The target is a Tobe domain protein from Bacteroidota.

Target sequence (residues cited without a prefix): MNILTGKITAIEVSGSLSLVTAVAEDVVLKSIVIETPETASYLQEGRPVKLLFKETEVIIGVGNLSNISLQNRIAGTVSSIEKGSLISRLVINTRLGEIVSVITTRAVEQLNIDINAEVKAMIKTNEMMLSE

Starting antibody Fv (H: for heavy, L: for light, each chain numbered sequentially): VH: EVQLQESGPSLVKPSQTLSLTCSVTGDSINILFVSWIRKFPGNKLEYMGYILYNGHTGYHPSLKSRISITRDTSKNQHYLQLSSVTTEDTATYYCANAFGRYWGEGTLVTVSA VL: DIVLTQSPATLSVTPGDSVSLSCRASQSVKDYLHWYQQKSHESPRLLIKYASQSVSGIPSRFSGSGSGTDFTLSINSVETEDFGMYFCQQLYNALETFGGGTKLEIK

Here is the predicted structure of the unmutated complex.
């Protein structure tokens, strides 16, 4: 489980859903939650939050990524790669700390990802969870 | 790689408006959440308020009637205005990112007749 | 306002000693607490983020512990460059506050 800490900067409510925008250092991150400011008191501008996402939900991008719908994008460099026969575990150093991604070994090979590769760790808004 | 630098007058007369500028420089202009903090004589730190990348602000209640924090994104600058100053506003003023990693050098402002 | 009370106000030690600085919050701030060092004529320097997390470029002799209301900054084997002021800061709500500081000085 990856955990980052940020501060809430905006909340857009529709029914029982909220699109929460938070800032972590130099990165704007977004999460969709089934909570509202009326049902969860921590949902307020300026409040700190934990942003949680599974290692298996981290998509690794290299090169030009301008035509992709993913909104959560965190720049970093690959510091380790643990290759298995089917699954590989990558550690990415970012300004937000270490982020772990688990992807197929074939994807690592097809993207030519090596130690020190410059990558973006990407997470869907509905795969980003919040905790106070 | 990010650097913050405060600038403005070092001496302000009582009842005037204190105006300071925070200039952001570095290899990436990515300060999304800027705070103003001041340190009084005697080493007491006070959080004054913040401005977000989207222009939203928040102010300490004790300052809310006198404080204005603004920005100019084209110049990578953030501004602090504190009106109706008294000698009790004498302090070193800092701008910082809201996460505490980057601080300006600080600028001493003395309020004196 | 969440009040942060730091103790002791002054701590006199010899280089090589190990020390602990206390910060107590008037209500729970969970782990949303930072520690700073500030030397004379310098800006605050972030030492520990979120109660116990290390900060890049900070010597490993600095560590933080605690949660809720009681927090500790530990310095293992104080060095001569460590003398100065130490502040805690809570980030639990948008109205952030600082502790009154602990002065670490040479005995």
């Amino acid at each position: 489980m990856n955990i980052l800490t940020g501060k809430i900067t905006a909340i857009e409510v529709s029914g029982s859903l909220s699109l929460v925008t938070a800032v972590a250092e130099d990165v704007v991150l977004k999460s969709i939650v089934i909570e509202t400011p009326e049902t969860a008191s921590y949902l307020q501008e300026g409040r700190p939050v934990k942003l949680l996402f599974k290692e298996t939900e981290v998509i690794i991008g290299v090169g030009n990524l301008s035509n992709i719908s993913l909104q959560n994008r965190i720049a970093g460099t690959v510091s380790s790669i643990e290759k298995g026969s089917l699954i590989s575990r990558l550690v990415i150093n970012t300004r937000l700390g270490e982020i772990v991604s688990v992807i197929t070994t074939r994807a690592v090979e097809q993207l030519n990802i090596d130690i020190n590769a410059e990558v973006k760790a990407m997470i869907k808004t509905n795969e980003m969870m919040l905790s106070e | 790689e990010v650097q913050l630098q405060e600038s403005g007058p070092s001496l302000v007369k009582p009842s005037q408006t204190l105006s300071l500028t925070c200039s952001v420089t570095g290899d990436s202009i990515n300060i999304l959440f800027v705070s103003w903090i001041r340190k009084f004589p005697g080493n007491k730190l006070e959080y004054m308020g913040y401005i977000l990348y989207n222009g939203h602000t928040g102010y300490h209640p004790s300052l809310k009637s006198r404080i204005s924090i603004t920005r100019d994104t084209s110049k990578n600058q953030h501004y602090l205005q504190l009106s109706s100053v008294t000698t009790e506003d004498t302090a070193t003023y800092y701008c910082a990112n809201a996460f505490g990693r980057y601080w300006g050098e600080g600028t001493l402002v003395t309020v004196s007749a | 306002d969440i009040v942060l009370t730091q103790s002791p106000a002054t701590l006199s030690v010899t280089p090589g000693d190990s020390v602990s600085l206390s910060c107590r919050a008037s209500q729970s701030v969970k782990d949303y607490l930072h520690w700073y060092q500030q030397k004379s004529h310098e800006s605050p320097r972030l030492l520990i983020k979120y109660a116990s997390q290390s900060v890049s470029g900070i010597p490993s002799r600095f560590s933080g512990s605690g949660s809720g209301t009681d927090f500790t900054l530990s310095i293992n084997s104080v060095e001569t460059e460590d003398f100065g002021m130490y502040f805690c800061q809570q980030l639990y709500n948008a109205l952030e506050t600082f502790g009154g500081g602990t002065k670490l000085e040479i005995k």

All structures and binding outcomes here are computer predictions rather than measurements.

## Trial 1: H:N97G

H:N97G is predicted to leave binding about the same. H:Asn97, in CDR-H3, hydrogen bonds to Glu25 in a target loop, while glycine has no side chain and makes no lasting contact. Elsewhere, H:Leu52 comes away from Glu45 and L:Ala94 from Gly46. The asparagine's bond appears dispensable, perhaps because water can satisfy the carboxylate about as well. The starting design remains the template, the best design so far on which each trial builds.

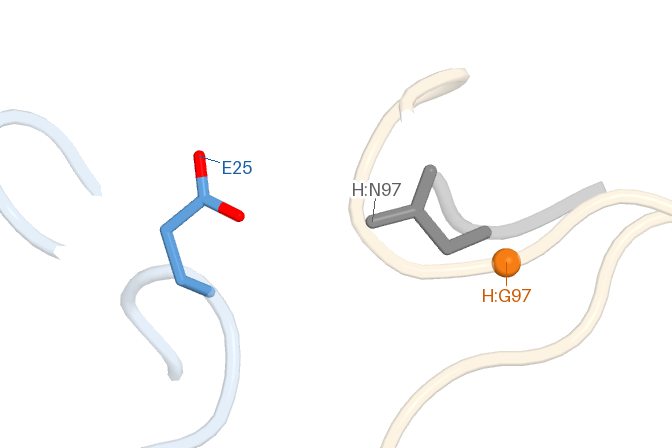
H:N97G beside Glu25, with the old side chain in gray, the new one in orange and target residues in blue. Here and below, any dashes link polar atoms that lie close in one sampled model; the text counts only contacts that most of the models share.

## Trial 2: H:L52F + L:K30R

Together, H:L52F + L:K30R are predicted to strengthen binding. In CDR-H2, H:Leu52 lies against Thr9 and Glu45. Phenylalanine keeps Thr9 and trades Glu45 for Lys7 and Gly46. In CDR-L1, L:Lys30 forms a salt bridge with the target's C-terminal Glu132, whereas arginine only rests against it.

A flat ring could suit the aliphatic stem of Lys7 and the exposed backbone at Gly46, but the gain cannot be assigned to either mutation alone. Both enter the template.

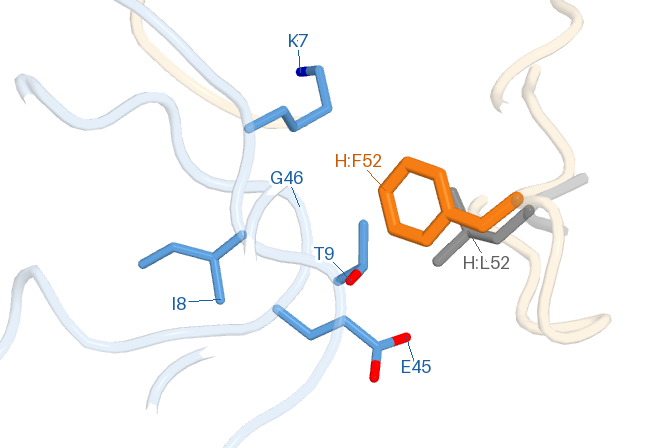
H:L52F with target residues Lys7, Ile8, Thr9, Glu45 and Gly46.

## Trial 3: H:L32I + L:Y32E

The pair H:L32I + L:Y32E is predicted to weaken binding severely. In the template, H:Leu32 of CDR-H1 sits against Val23, Asp26, Val27 and Val28, and L:Tyr32 of CDR-L1 covers Thr5, Pro48, Lys50 and Glu132. The mutant cannot be placed on the target with confidence, so there are no new contacts to compare.

Isoleucine branches closer to the backbone and may fit the valine patch poorly. Glutamate removes a broad aromatic surface and could bring a negative charge near Glu132. Either might be responsible, and neither is kept.

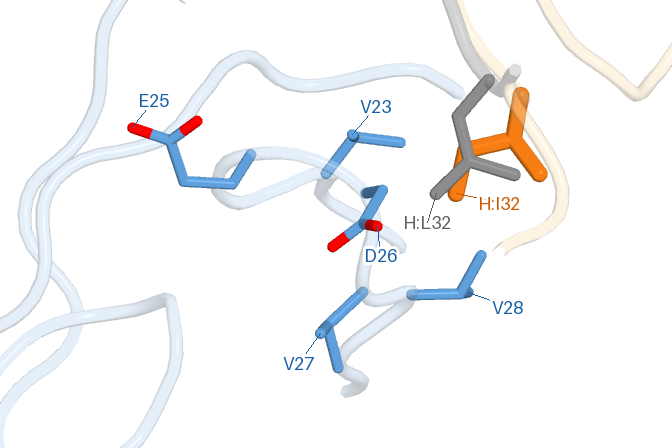
H:L32I with target residues Val23, Glu25, Asp26, Val27 and Val28.

## Trial 4: H:Y53E

Predicted binding hardly moves with H:Y53E. H:Tyr53, in CDR-H2, hydrogen bonds to Thr9 and touches Thr9, Val23 and Val28 on the target's strands. Glutamate preserves all of this except the contact with Val28. H:Leu32 also loses Val28 and H:Phe52 loses Lys7 and Gly46, while L:Arg30 gains a salt bridge to Glu132.

The ring seems unnecessary as long as the side chain still reaches Thr9 and Val23. The template keeps its tyrosine.

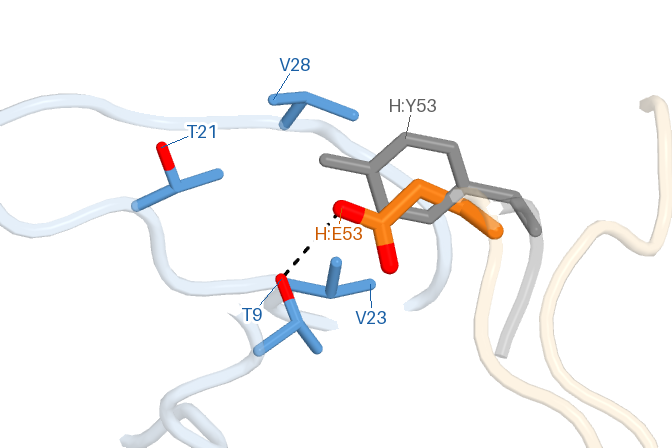
H:Y53E with target residues Thr9, Thr21, Val23 and Val28.

## Trial 5: H:F52W

Enlarging the ring with H:F52W is predicted to weaken binding. Tryptophan still meets Thr9 and Gly46, but touches Glu45 in place of Lys7. Other contacts slip: H:His56 no longer lies against Glu45, H:Phe99 leaves Gly6, and L:Tyr92 loses its backbone hydrogen bond with Arg47. The indole is probably too bulky to fit without disturbing the surrounding interface, and the template is unchanged.

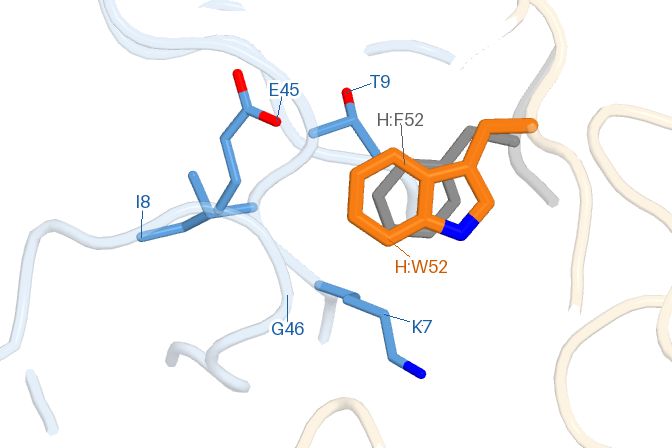
H:F52W with target residues Lys7, Ile8, Thr9, Glu45 and Gly46.

## Trial 6: H:F52Q

H:F52Q is predicted to strengthen binding. Glutamine gives up the ring's contacts with Lys7 and Gly46 but stays against Thr9, and it hydrogen bonds to both the Thr9 backbone and Glu45. H:Ile29 now reaches Asp26 and H:Ala98 reaches Glu25. In exchange, H:Asn54 loses its own bond to the Thr9 backbone, H:Tyr53 leaves Val28 and H:Phe99 leaves Gly6.

A slim amide can pair with polar groups that leucine and phenylalanine merely cover, without the bulk of tryptophan, which plausibly explains the gain. H:Gln52 joins the template.

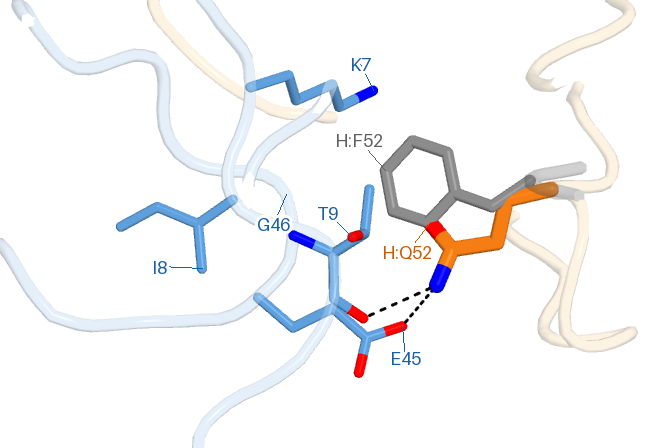
H:F52Q with target residues Lys7, Ile8, Thr9, Glu45 and Gly46.

## Trial 7: H:F99P + L:Y92V

With H:F99P + L:Y92V, binding is predicted to weaken sharply. H:Phe99 of CDR-H3 spans Lys7, Val23 and Glu25, but proline reaches only Glu25. In CDR-L3, L:Tyr92 only grazes Arg47 and Pro48 in this template, and valine makes a backbone hydrogen bond with Arg47. The antibody shifts on the target, pulling H:Ile29 off Asp26 and Arg95, and H:Leu32 off Val27.

Losing the phenyl ring and constraining CDR-H3 with proline is the likelier cause, though the valine is not tested separately. Both mutations are dropped.

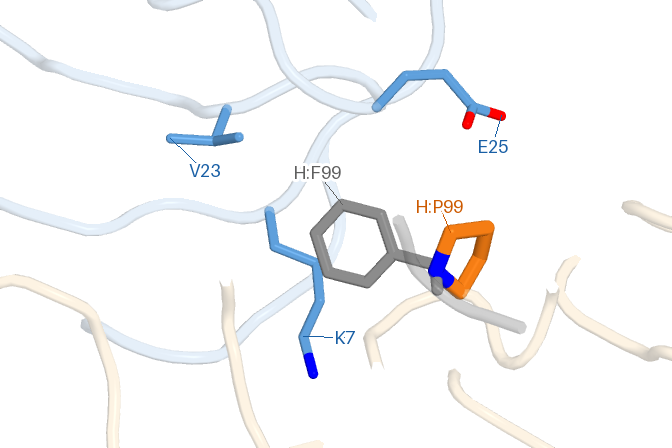
H:F99P with target residues Lys7, Val23 and Glu25.

## Trial 8: H:Y53S + L:A94V

Combining H:Y53S + L:A94V is predicted to weaken binding greatly. Serine keeps no stable contact where H:Tyr53 bonds to Thr9 and covers Val23. In CDR-L3, L:Ala94 just brushes Gly46, while valine presses against Gly46 and Arg47. H:Phe33 picks up Thr9, but H:Leu32 loses Val27 and Val28, and H:Ile29 loses Arg95.

Since glutamate is tolerated at H:53, serine may simply be too short. The valine could also be crowding the target strand. The template stays as it is.

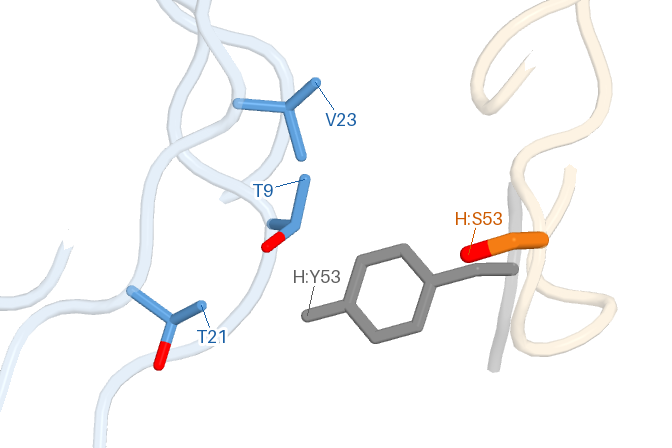
H:Y53S with target residues Thr9, Thr21 and Val23.

## Trial 9: H:R101Q

On its own, H:R101Q is predicted to weaken binding. H:Arg101, in CDR-H3, forms a salt bridge with Glu25, which the shorter, neutral glutamine scarcely reaches. H:Asn54 regains its bond to the Thr9 backbone, but H:Ile29 separates from Asp26 and Arg95, and H:Leu32 from Val28. The salt bridge probably helps hold the heavy chain against this acidic loop, and arginine stays in the template.

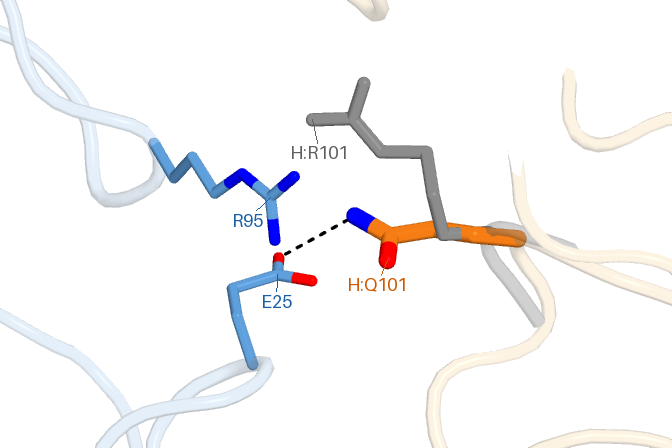
H:R101Q with target residues Glu25 and Arg95.

## Trial 10: H:L32F + H:R101K

Binding is predicted to weaken by a wide margin with H:L32F + H:R101K. Phenylalanine at H:32 retains Val23, Asp26 and Val28 but misses Val27. Lysine at H:101 keeps the positive charge, yet makes only a glancing contact with Glu25 in place of the salt bridge. H:Phe33 gains Thr9 and Val23, while H:Ile29 loses Asp26 and Arg95, and H:Ala98 loses Glu25.

Charge alone evidently does not preserve the bridge, which may need arginine's reach and broad guanidinium group. The ring at H:32 may add a poor fit, but the two effects cannot be separated. Neither mutation is carried forward.

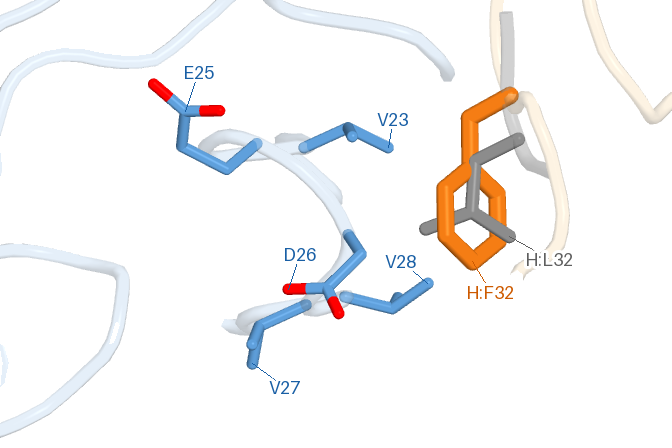
H:L32F with target residues Val23, Glu25, Asp26, Val27 and Val28.

## Trial 11: H:R101T + L:K49R

H:R101T + L:K49R is predicted to weaken binding. In the template, both H:Arg101 and the framework residue L:Lys49 form salt bridges with Glu25. Threonine touches Glu25 and hydrogen bonds to it, while arginine at L:49 only skims Glu25, Leu96 and Gly97. H:Asn97 bonds to Glu25, H:Phe99 gains Ala24 and H:Phe33 gains Thr9, but H:Leu32 leaves Val28 and H:Ala98 leaves Glu25.

Neutral hydrogen bonds apparently do not make up for the lost charge pairing, although each mutation's share is unknown. The template is retained.

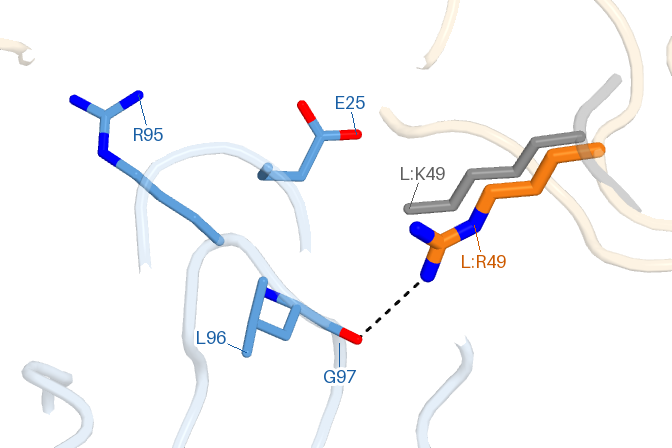
L:K49R with target residues Glu25, Arg95, Leu96 and Gly97.

## Trial 12: H:F33I

The CDR-H1 mutation H:F33I is predicted to strengthen binding. H:Phe33 rests on Lys7, whereas isoleucine contacts Val23. H:Gln52 settles against Glu45 and L:Ala94 against Gly46, though H:Leu32 loses Val28 and H:Ala98 loses Glu25.

A compact aliphatic side chain is a natural partner for valine, and removing the ring may let the neighboring loops sit closer. Lys7 is still held by H:Phe99 and by a salt bridge from L:Glu96. H:Ile33 goes into the template.

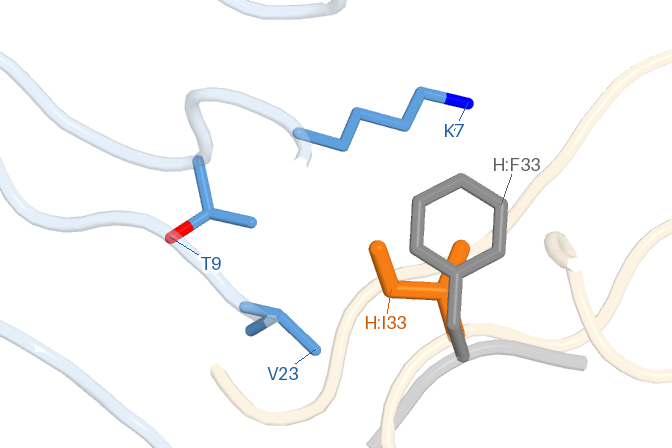
H:F33I with target residues Lys7, Thr9 and Val23.

## Trial 13: H:H56K + L:D31E

H:H56K + L:D31E makes no clear difference to predicted binding. In CDR-H2, H:His56 lies against Glu45 and hydrogen bonds to it, and lysine turns that bond into a salt bridge. In CDR-L1, glutamate maintains the salt bridge that L:Asp31 makes with Lys50. L:Arg30 gains a bond to the Glu132 backbone, but H:Gln52 loses its hold on Glu45 and L:Tyr32 comes off Lys50.

Lysine may just be displacing glutamine as the partner of Glu45, so that gains and losses cancel. The template does not change.

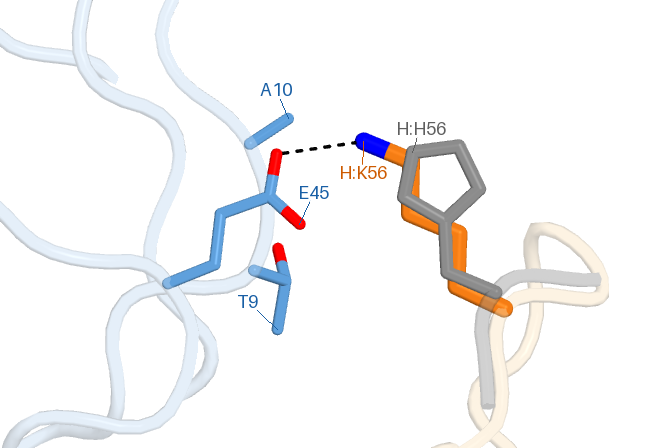
H:H56K with target residues Thr9, Ala10 and Glu45.

## Trial 14: H:N30R

After H:N30R, predicted binding is essentially level with the template. H:Asn30, in CDR-H1, makes only marginal contact with Asp26. Arginine forms a salt bridge there, but it also lies against the positively charged Arg95, and H:Gln52 loses its hydrogen bond to Glu45. These costs plausibly offset the new attraction, and the mutation is not adopted.

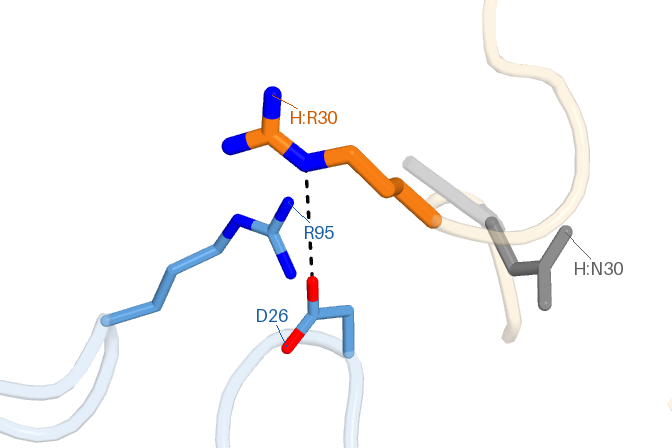
H:N30R with target residues Asp26 and Arg95.

## The best design

The best design is the template from trial 12, carrying H:F33I + H:L52Q + L:K30R relative to the start. It is predicted to bind much more strongly than the starting antibody, and its interface is modelled with confidence.

Final sequence: VH: EVQLQESGPSLVKPSQTLSLTCSVTGDSINILIVSWIRKFPGNKLEYMGYIQYNGHTGYHPSLKSRISITRDTSKNQHYLQLSSVTTEDTATYYCANAFGRYWGEGTLVTVSA VL: DIVLTQSPATLSVTPGDSVSLSCRASQSVRDYLHWYQQKSHESPRLLIKYASQSVSGIPSRFSGSGSGTDFTLSINSVETEDFGMYFCQQLYNALETFGGGTKLEIK

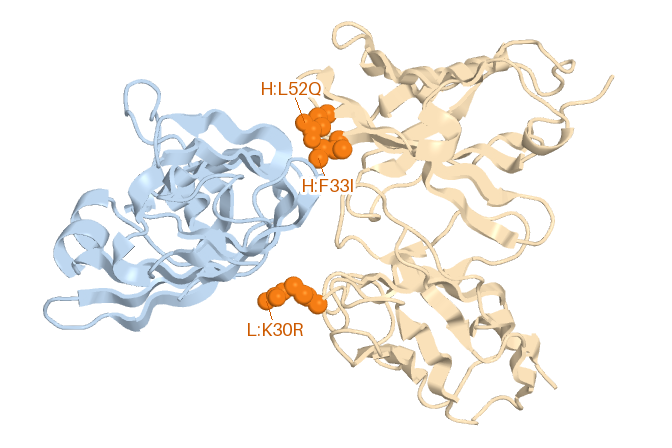
The whole final complex, with the target in pale blue, the binder in pale orange and the side chains that differ from the start as orange spheres.

## What this target wants

The predictions favor closely fitted hydrophobic side chains around Val23: isoleucine at H:33, leucine at H:32 and phenylalanine at H:99. Support for the last two is less direct, since their replacements all come paired with another mutation. The same caveat applies to L:Tyr32 over Thr5 and Pro48.

Between Thr9 and Glu45, they favor a slim hydrogen-bonding side chain at H:52, with glutamine ahead of phenylalanine and tryptophan behind it. H:53 seems to need enough length to reach Thr9 and Val23, which tyrosine and glutamate both provide.

Among the charged contacts, H:Arg101 with Glu25 has the clearest support, with L:Lys49 as a further partner. Acidic residues at L:31 and L:96 complement Lys50 and Lys7, though neither charge is ever removed to test its worth.

The predictions argue against excess bulk at H:52 and against replacing H:Arg101, and more tentatively against proline at H:99, serine at H:53 and glutamate at L:32. Added salt bridges bring no predicted gain where they compete with an existing bond, as at Glu45, or come with a nearby like charge, as at Asp26.